# Editing an antibody against a spore coat protein

A lone phenylalanine sits among the alanines, leucines and threonines on a helical face of this target, a spore coat protein from Paenibacillaceae. Lysines and acidic residues complete the site. The binder is an antibody Fv, numbered sequentially along each chain.

Target sequence: MDNRYGAHETCDLHEITAFKALCLTKSKTMQALVEDPELKALLQTDIEQSTRQLKELDSLLANSVH

Starting design: VH: QVQLVQSGAEVKKPGASVKVSCKAFGYTSDNALVHWVRQAPGQGLEWVGWIYLGSGKTNYAQKFQGRVTMTRDTSISTAYMELSRLRSDDTAVYYCARWDLNSDYDEIWGQGTMVTVSS VL: DIQMTQSPSSVSASVGDRVTIACRASESVLAVLNWYQQRPGKAPQLLIYAAALLESGVPSRFSGSGSGTDFTLTINSLQPEDFATYYCQQILEPPYTFGGGTKLEIK

The predicted pose of the binder on its target:
């Protein structure tokens, strides 16, 4: 197996990605339910950070299949 | 363990309204979403919207906005979906599905309710 | 609205085969994607959430992979009870759209 990431590292990246996707789903759901504008803003910051992290993980997974 | 039981089949004329119920057995948590999903005969699945059981807050697909109303009565563990101004292309099986927000992603489905709209 | 496209629309396979079903989103849904199994005459059941996490009680022969726009459901060693229609669904942005379904028929 000749790649930047082996089968073990690829499995770890998938697990981290899935966990963060679940967290993002929960954060977006909570934001839709919450009325407090300060809490909504904190959730928006978390959603934006999680979105960036998931895009970075997607890029790493694309490299692992080369 | 947890089970969702929906109301029985309905036959309606165009222009009427229908109200489908979805009763939960074996749990009492109100920190949950109930989604409504429909399936026309021989077709795929279509998301209608959700209701949060804790507050009654709703989110509807824009296609149904103005015709759908989702409510709940937490004292009897029941969610409702009402669809008004029915037309023949509303003929479908209507499912409720429950996600408990206290768990990872634990989603259970009702058995479905056939709604037939015919003139 | 995010369009979800499944392929193939149907597949025939034998018990013991490995079957792969594809789902493509019209724009990135990150990894916020569910897979469902619907047996004839039954309600859908959740198999996989977050692209790769198995729902409780789902056999390990089912697996999901992918992120962004391209996703795969794989069934290793197909069993007779796996005869069903499979749907993907994105839940990143409302409306939470489903794919058109893939009907799995056992030869």
């Amino acid at each position: 197996m000749d790649n930047r990431y082996g089968a073990h590292e690829t499995c770890d990246l998938h697990e981290i990605t899935a966990f963060k996707a679940l967290c993002l789903t929960k954060s977006k759901t909570m934001q839709a339910l919450v009325e407090d504008p300060e809490l909504k803003a904190l959730l928006q910051t978390d959603i934006e950070q999680s979105t960036r992290q998931l895009k970075e993980l997607d890029s790493l997974l694309a490299n692992s299949v080369h | 363990q947890v089970q969702l039981v929906q109301s029985g089949a309905e036959v309606k004329k165009p222009g009427a309204s229908v109200k489908v119920s979805c009763k939960a057995f074996g749990y009492t948590s109100d920190n949950a979403l109930v989604h409504w999903v429909r399936q026309a005969p021989g077709q795929g699945l279509e998301w209608v919207g959700w209701i949060y059981l804790g507050s009654g807050k709703t989110n509807y697909a824009q296609k149904f906005q103005g015709r759908v109303t989702m409510t709940r009565d937490t004292s009897i563990s029941t969610a409702y979906m009402e669809l008004s101004r029915l037309r023949s292309d509303d003929t479908a099986v209507y499912y409720c599905a429950r996600w408990d927000l206290n768990s990872d992603y634990d989603e259970i489905w009702g058995q479905g309710t056939m709604v037939t709209v015919s003139s | 609205d995010i369009q979800m496209t499944q392929s193939p629309s149907s597949v025939s396979a034998s018990v013991g085969d490995r079957v792969t079903i594809a789902c493509r989103a019209s724009e990135s849904v990150l990894a916020v994607l569910n897979w469902y199994q619907q047996r004839p005459g039954k309600a859908p059941q959740l198999l996989i959430y977050a692209a790769a996490l198995l729902e409780s009680g789902v056999p390990s022969r089912f697996s999901g992979s992918g992120s962004g726009t391209d996703f795969t459901l794989t069934i290793n060693s197909l069993q007779p009870e796996d005869f069903a229609t499979y749907y993907c669904q994105q839940i990143l942005e409302p409306p939470y759209t489903f794919g058109g379904g893939t009907k799995l028929e056992i030869k």

Every structure here is predicted, and each verdict on binding is computed from the modelled interface, not measured.

At the start, heavy-chain W50, Y52 and K57 gather around target A32 and L33, while CDR-H3 covers target L22, T25, K26 and T29. The light chain reaches target A18 and A21, pairs its E93 with target K28, and rests its L30 against target T51, L54 and K55.

## The light-chain loops at target A18 and K28

Trial 1 makes light-chain L53R in CDR-L2, and predicted affinity is higher. Arginine lies against target A18 just as leucine does, which its long hydrocarbon stem allows. Elsewhere, heavy-chain L101 gains a backbone hydrogen bond to target K26, and heavy-chain Y105 meets target L22. The benefit may therefore be indirect, since the new charge forms no salt bridge. The edit is carried forward.

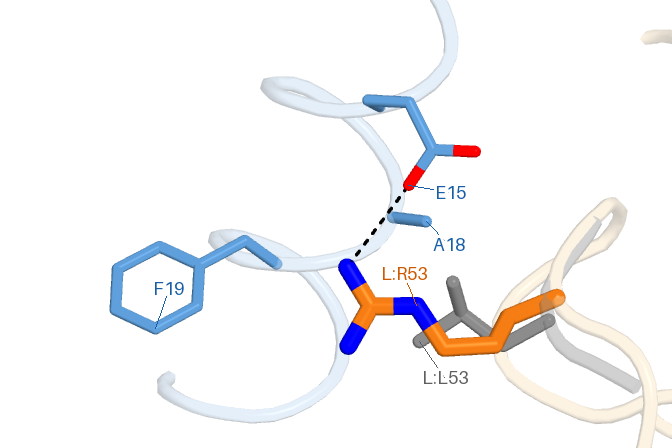
Light-chain L53R beside target E15, A18 and F19, with the old side chain gray, the new one orange and the target's residues blue. Dashes in these pictures mark polar contacts in a single prediction; the text follows the consensus of the predictions, so the two can differ.

Trial 2, light-chain A31G/L92E, is predicted to be harmless but no help. In CDR-L1, position 31 only grazes the target before and after. In CDR-L3, E92 replaces leucine's packing against target K28 with a salt bridge, but light-chain E93 loses its own bridge to that lysine. Light-chain V32 gains contact with target L22 and T25, while heavy-chain W50 leaves target A32. Gains and losses seem to cancel, and neither edit is kept.

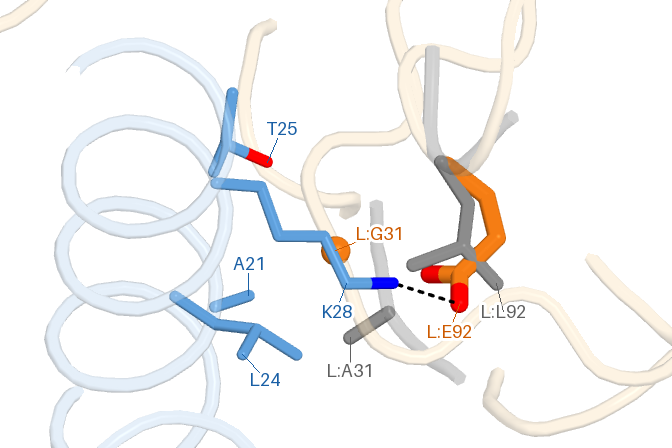
Light-chain A31G/L92E near target A21, L24, T25 and K28, with the old binder laid onto the new pose.

## The heavy chain around target T29 and L33, with CDR-L2

In trial 3, heavy-chain L33Y is predicted to destabilize the complex severely. The original CDR-H1 leucine rests on target T29, whereas the tyrosine variant cannot be placed reliably on the target. The ring may be too bulky for this spot, and leucine stays.

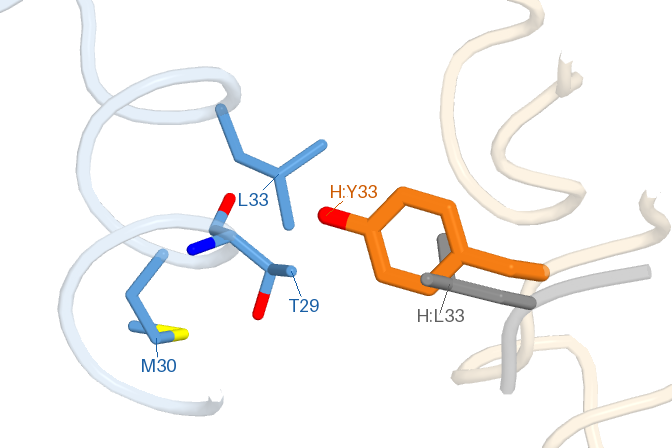
Heavy-chain L33Y with target T29, M30 and L33.

Trial 4 combines heavy-chain Y52N/L101I with light-chain R53N, and predicted affinity is far lower. In the best design so far, these residues lie against target L33, T29 and A18 respectively. The asparagines offer less nonpolar surface, and isoleucine branches closer to the backbone than leucine. Any of these changes could matter, but the variant has no trustworthy binding geometry to distinguish them. All are dropped.

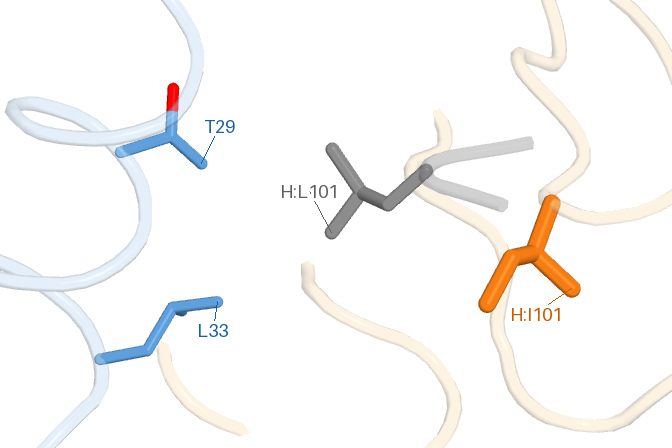
Heavy-chain L101I near target T29 and L33, with the variant laid onto the earlier design's pose.

Heavy-chain N102S and light-chain A52S/R53L, in trial 5, are expected to reduce affinity sharply. CDR-H3 position 102 loses a faint contact with target K26. Light-chain S52 brushes target A18, the restored L53 still leans on it, and light-chain I91 gains packing against target T25. Such small shifts do not explain so large a loss. The set is discarded.

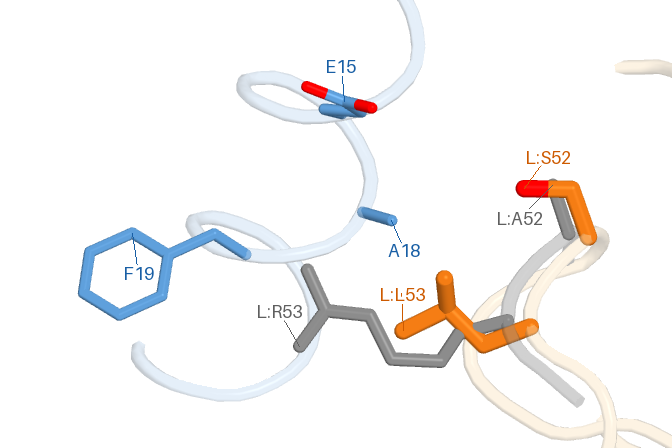
Light-chain A52S/R53L beside target E15, A18 and F19.

Trial 6 makes heavy-chain S55R in CDR-H2 and leaves predicted affinity about the same. Serine has no lasting contact, while the longer arginine donates a hydrogen bond to the backbone of target L33. However, heavy-chain L101 loses its backbone hydrogen bond to target K26, which may offset the gain. The best design so far is unchanged.

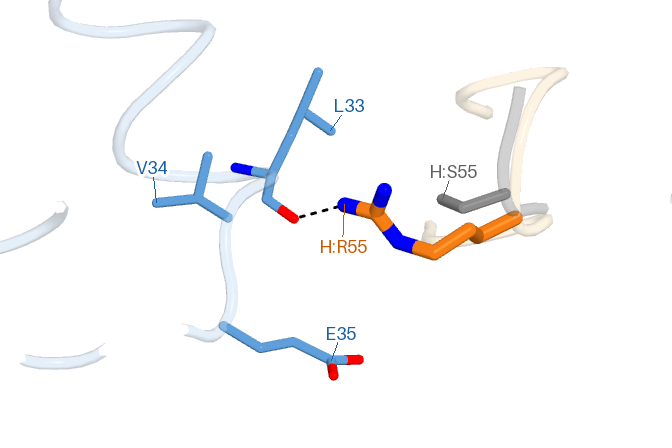
Heavy-chain S55R with target L33, V34 and E35.

## CDR-H3, CDR-H2 and the target loop at E35

Trial 7 pairs heavy-chain W99E with light-chain E55Q and is predicted to stabilize the complex. The CDR-H3 tryptophan lies against target T25 and K26, but glutamate makes no persistent contact. Neither does light-chain position 55, in CDR-L2, before or after. Light-chain Y49 now meets target L22, and light-chain R53 extends to target F19. Meanwhile, heavy-chain L33, K57 and L101 lose contacts with target T29, L33 and K26 respectively.

Removing the large ring may let the light chain settle closer, though neither edit is tested alone. Both are carried forward.

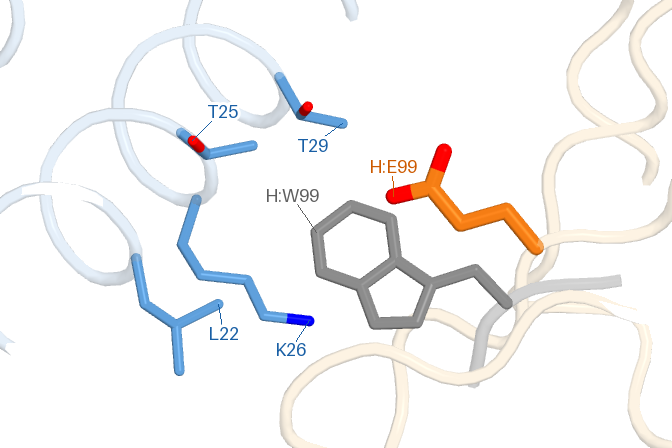
Heavy-chain W99E near target L22, T25, K26 and T29.

With heavy-chain K57H in trial 8, predicted affinity is lower. The CDR-H2 lysine touches target A32 and forms a salt bridge with target E35. Histidine instead hydrogen-bonds to the backbone of target A32 and lies against target L33. Shorter and mostly uncharged, it is probably a poorer partner for the acidic loop, and lysine is retained.

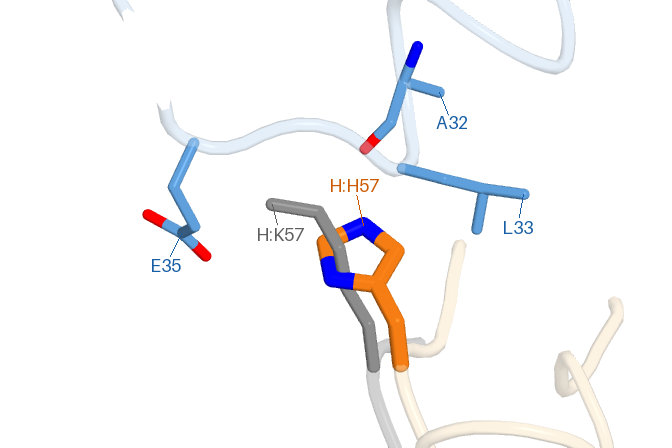
Heavy-chain K57H beside target A32, L33 and E35.

Trial 9 repeats heavy-chain S55R on the updated design, and the edit is predicted to be neutral. Arginine again reaches the backbone of target L33 from a position that had no stable contact, and heavy-chain L33 now packs against that same leucine. Heavy-chain K57, however, gives up its salt bridge with target E35. This looks like another even trade, and it is not adopted.

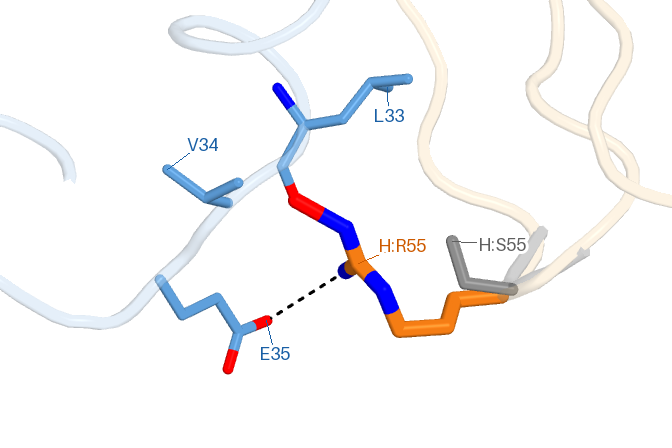
Heavy-chain S55R alongside target L33, V34 and E35.

Trial 10, heavy-chain Y52L with light-chain Y49V, is predicted to be very harmful. The CDR-H2 tyrosine covers target L33, and the light-chain framework tyrosine covers target L22. Without them, no dependable arrangement of the complex emerges. Broad rings may cradle these leucines better than smaller aliphatic groups do, but the blame cannot be divided. Both tyrosines stay.

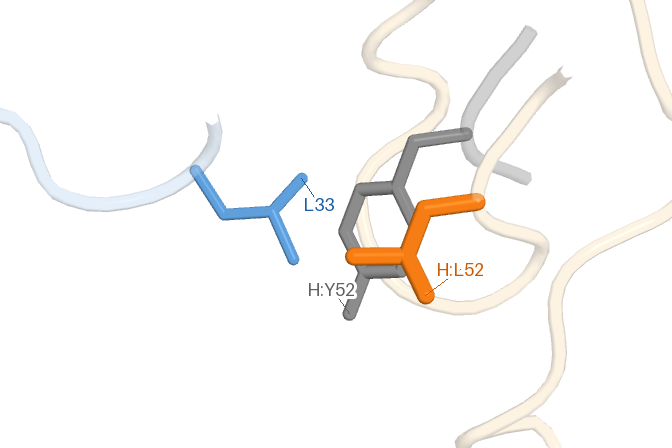
Heavy-chain Y52L with target L33.

## CDR-L1 and CDR-L3 across the helices

Light-chain L30I/V32W/L92F, in trial 11, is expected to reduce affinity greatly. Beforehand, L30 sits against target T51, L54 and K55, V32 against target A21, and L92 against target K28. The replacements are all hydrophobic, yet the variant's position on the target is uncertain. Crowding by the new rings is a plausible cause, and the edits are set aside.

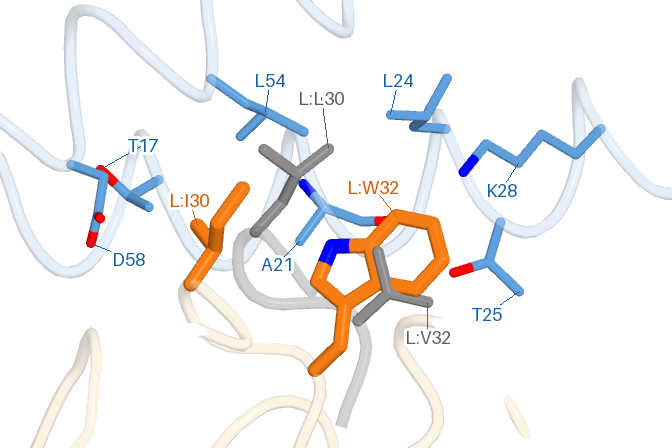
Light-chain L30I/V32W among target T17, A21, L24, T25, K28, L54 and D58.

Trial 12 makes light-chain L92K alone, and predicted affinity is far lower. Leucine's packing against target K28 gives way to a backbone hydrogen bond, and neighbouring light-chain E93 loses its salt bridge to K28. Heavy-chain K57 also loses its bridge to target E35 while gaining contact with target L33. Repulsion between the new lysine and target K28 is a likely reason, consistent with glutamate being tolerated here in trial 2. Leucine remains.

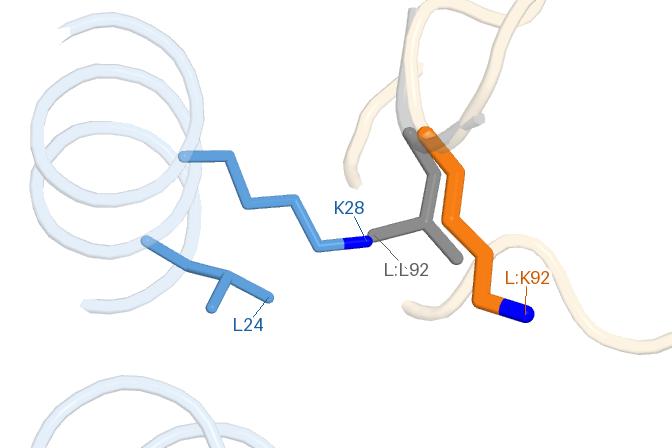
Light-chain L92K near target L24 and K28.

In trial 13, heavy-chain L101I with light-chain L30Q/L92P is predicted to destabilize the complex badly. The original leucines contact target T29, the patch around target L54, and target K28 respectively. Glutamine brings polarity to a packing position, and proline restricts the CDR-L3 backbone. These are only possible causes, since the variant yields no credible bound structure. Nothing is kept.

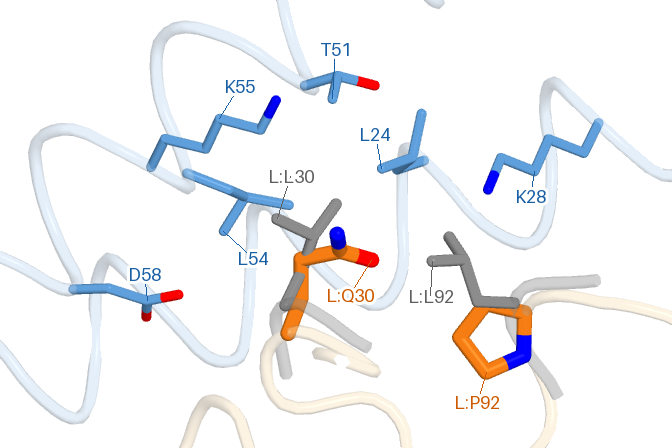
Light-chain L30Q/L92P with target L24, K28, T51, L54, K55 and D58.

## Along the target helix from H14 to L33

Trial 14 makes light-chain A52S/R53L, with essentially no change in predicted affinity. Position 52 goes from no steady contact to skimming target H14 and A18. Leucine at 53 keeps target A18 but loses F19, and light-chain S67 stops packing against target D58. Arginine thus seems dispensable in this setting, so the loss in trial 5 may reflect heavy-chain N102S or the different background. The best design so far stands.

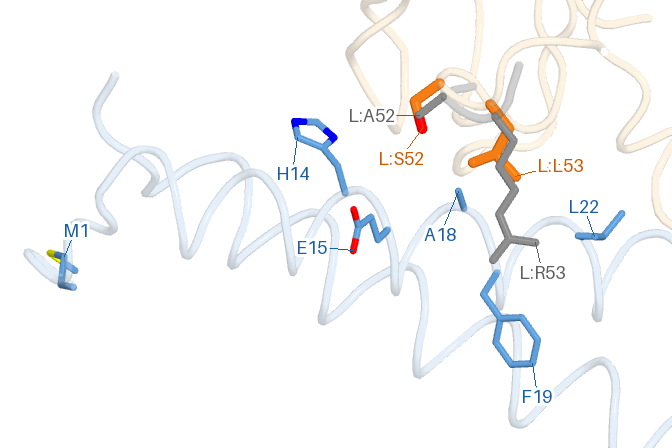
Light-chain A52S/R53L near target H14, E15, A18, F19 and L22.

Heavy-chain L33S with light-chain I91H, in trial 15, is predicted to be strongly harmful. The CDR-H1 leucine only grazes target T29 and L33, as the CDR-L3 isoleucine does target T25, yet the variant cannot be positioned with confidence. Those faint contacts do not explain the result. These nonpolar residues may support the antibody's own loops, and both are retained.

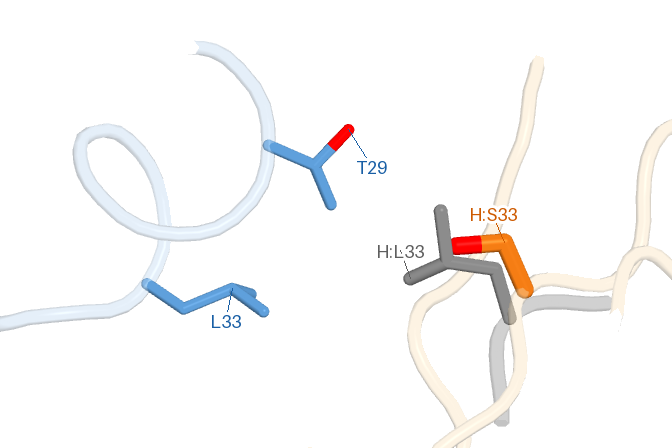
Heavy-chain L33S beside target T29 and L33.

Trial 16 joins heavy-chain D104F/Y105V to light-chain A50H and is expected to reduce affinity. In CDR-L2, alanine touches only target A18, while histidine also covers A21 and L22. In CDR-H3, F104 keeps target L22 but lacks aspartate's backbone hydrogen bond to target K26, and V105 loses tyrosine's faint touch on L22. Light-chain Y49 also leaves target L22, and light-chain R53 exchanges target F19 for a salt bridge with target E15. The losses apparently outweigh the gains, and the set is dropped.

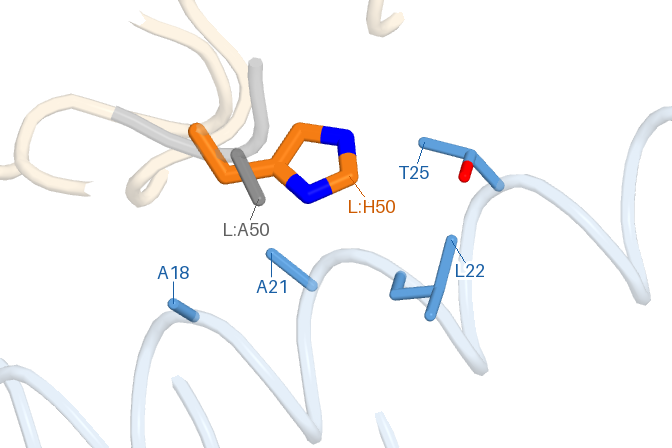
Light-chain A50H with target A18, A21, L22 and T25.

Trial 17 combines heavy-chain S55R with light-chain A50M/A52S and is expected to enhance affinity. Methionine extends alanine's contact with target A18 across A21, L22 and T25, a largely nonpolar surface suited to a flexible hydrophobic chain. Unlike serine, heavy-chain R55 bonds to the backbone of target L33, and this time it also forms a salt bridge with target E35. Light-chain S52 brushes target H14 and A18, and heavy-chain Y105 takes over from light-chain Y49 on target L22.

Since S55R alone is neutral in earlier trials and S52 makes little contact, methionine is a tempting explanation, but no variant isolates it. All three edits are kept.

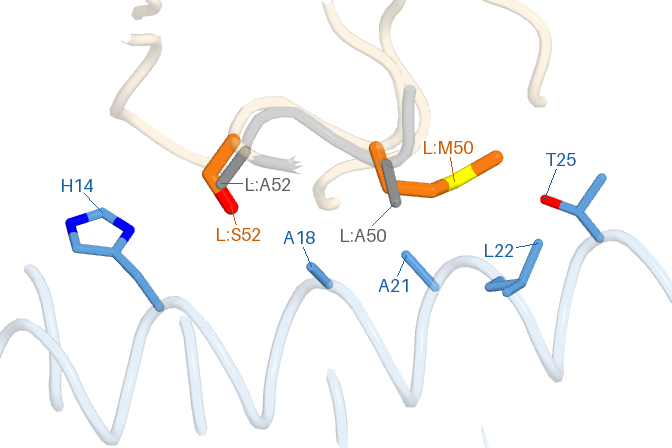
Light-chain A50M/A52S beside target H14, A18, A21, L22 and T25.

## The whole interface

The best design overall comes from trial 17 and carries heavy-chain S55R/W99E and light-chain A50M/A52S/L53R/E55Q. Its predicted affinity is far higher than the starting design's, although confidence in its modelled interface is only moderate.

Final design: VH: QVQLVQSGAEVKKPGASVKVSCKAFGYTSDNALVHWVRQAPGQGLEWVGWIYLGRGKTNYAQKFQGRVTMTRDTSISTAYMELSRLRSDDTAVYYCAREDLNSDYDEIWGQGTMVTVSS VL: DIQMTQSPSSVSASVGDRVTIACRASESVLAVLNWYQQRPGKAPQLLIYMASRLQSGVPSRFSGSGSGTDFTLTINSLQPEDFATYYCQQILEPPYTFGGGTKLEIK

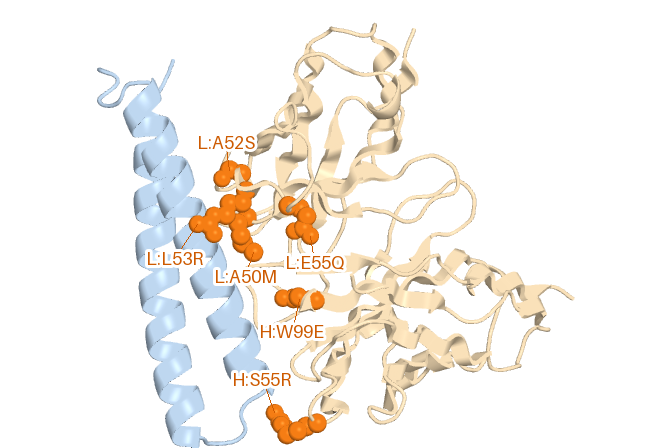
The final complex, with the target pale blue, the binder pale orange and side chains that differ from the start as orange spheres.

For this target, the predictions favor nonpolar cover along the helix from A18 to L33. Flexible light-chain M50 and R53 and compact V32 serve one end, alongside heavy-chain Y105. Heavy-chain L101 meets target T29, and aromatic heavy-chain W50 and Y52 cover target L33. Light-chain L30 supplies an aliphatic contact around target L54.

They also favor polar partners around this strip: acidic light-chain E93 for target K28, long basic side chains at heavy-chain 55 and 57 near the target's E35 loop, light-chain S67 for target D58, and backbone hydrogen bonds from heavy-chain S103 and D104 to target K26.

They argue against lysine at light-chain 92, tyrosine at heavy-chain 33 and histidine at heavy-chain 57. Less certainly, because the edits come in groups, they discourage removing the ring at heavy-chain 52, adding bulky rings at light-chain 32 and 92, or putting polar residues at heavy-chain 33 and light-chain 30 and 91.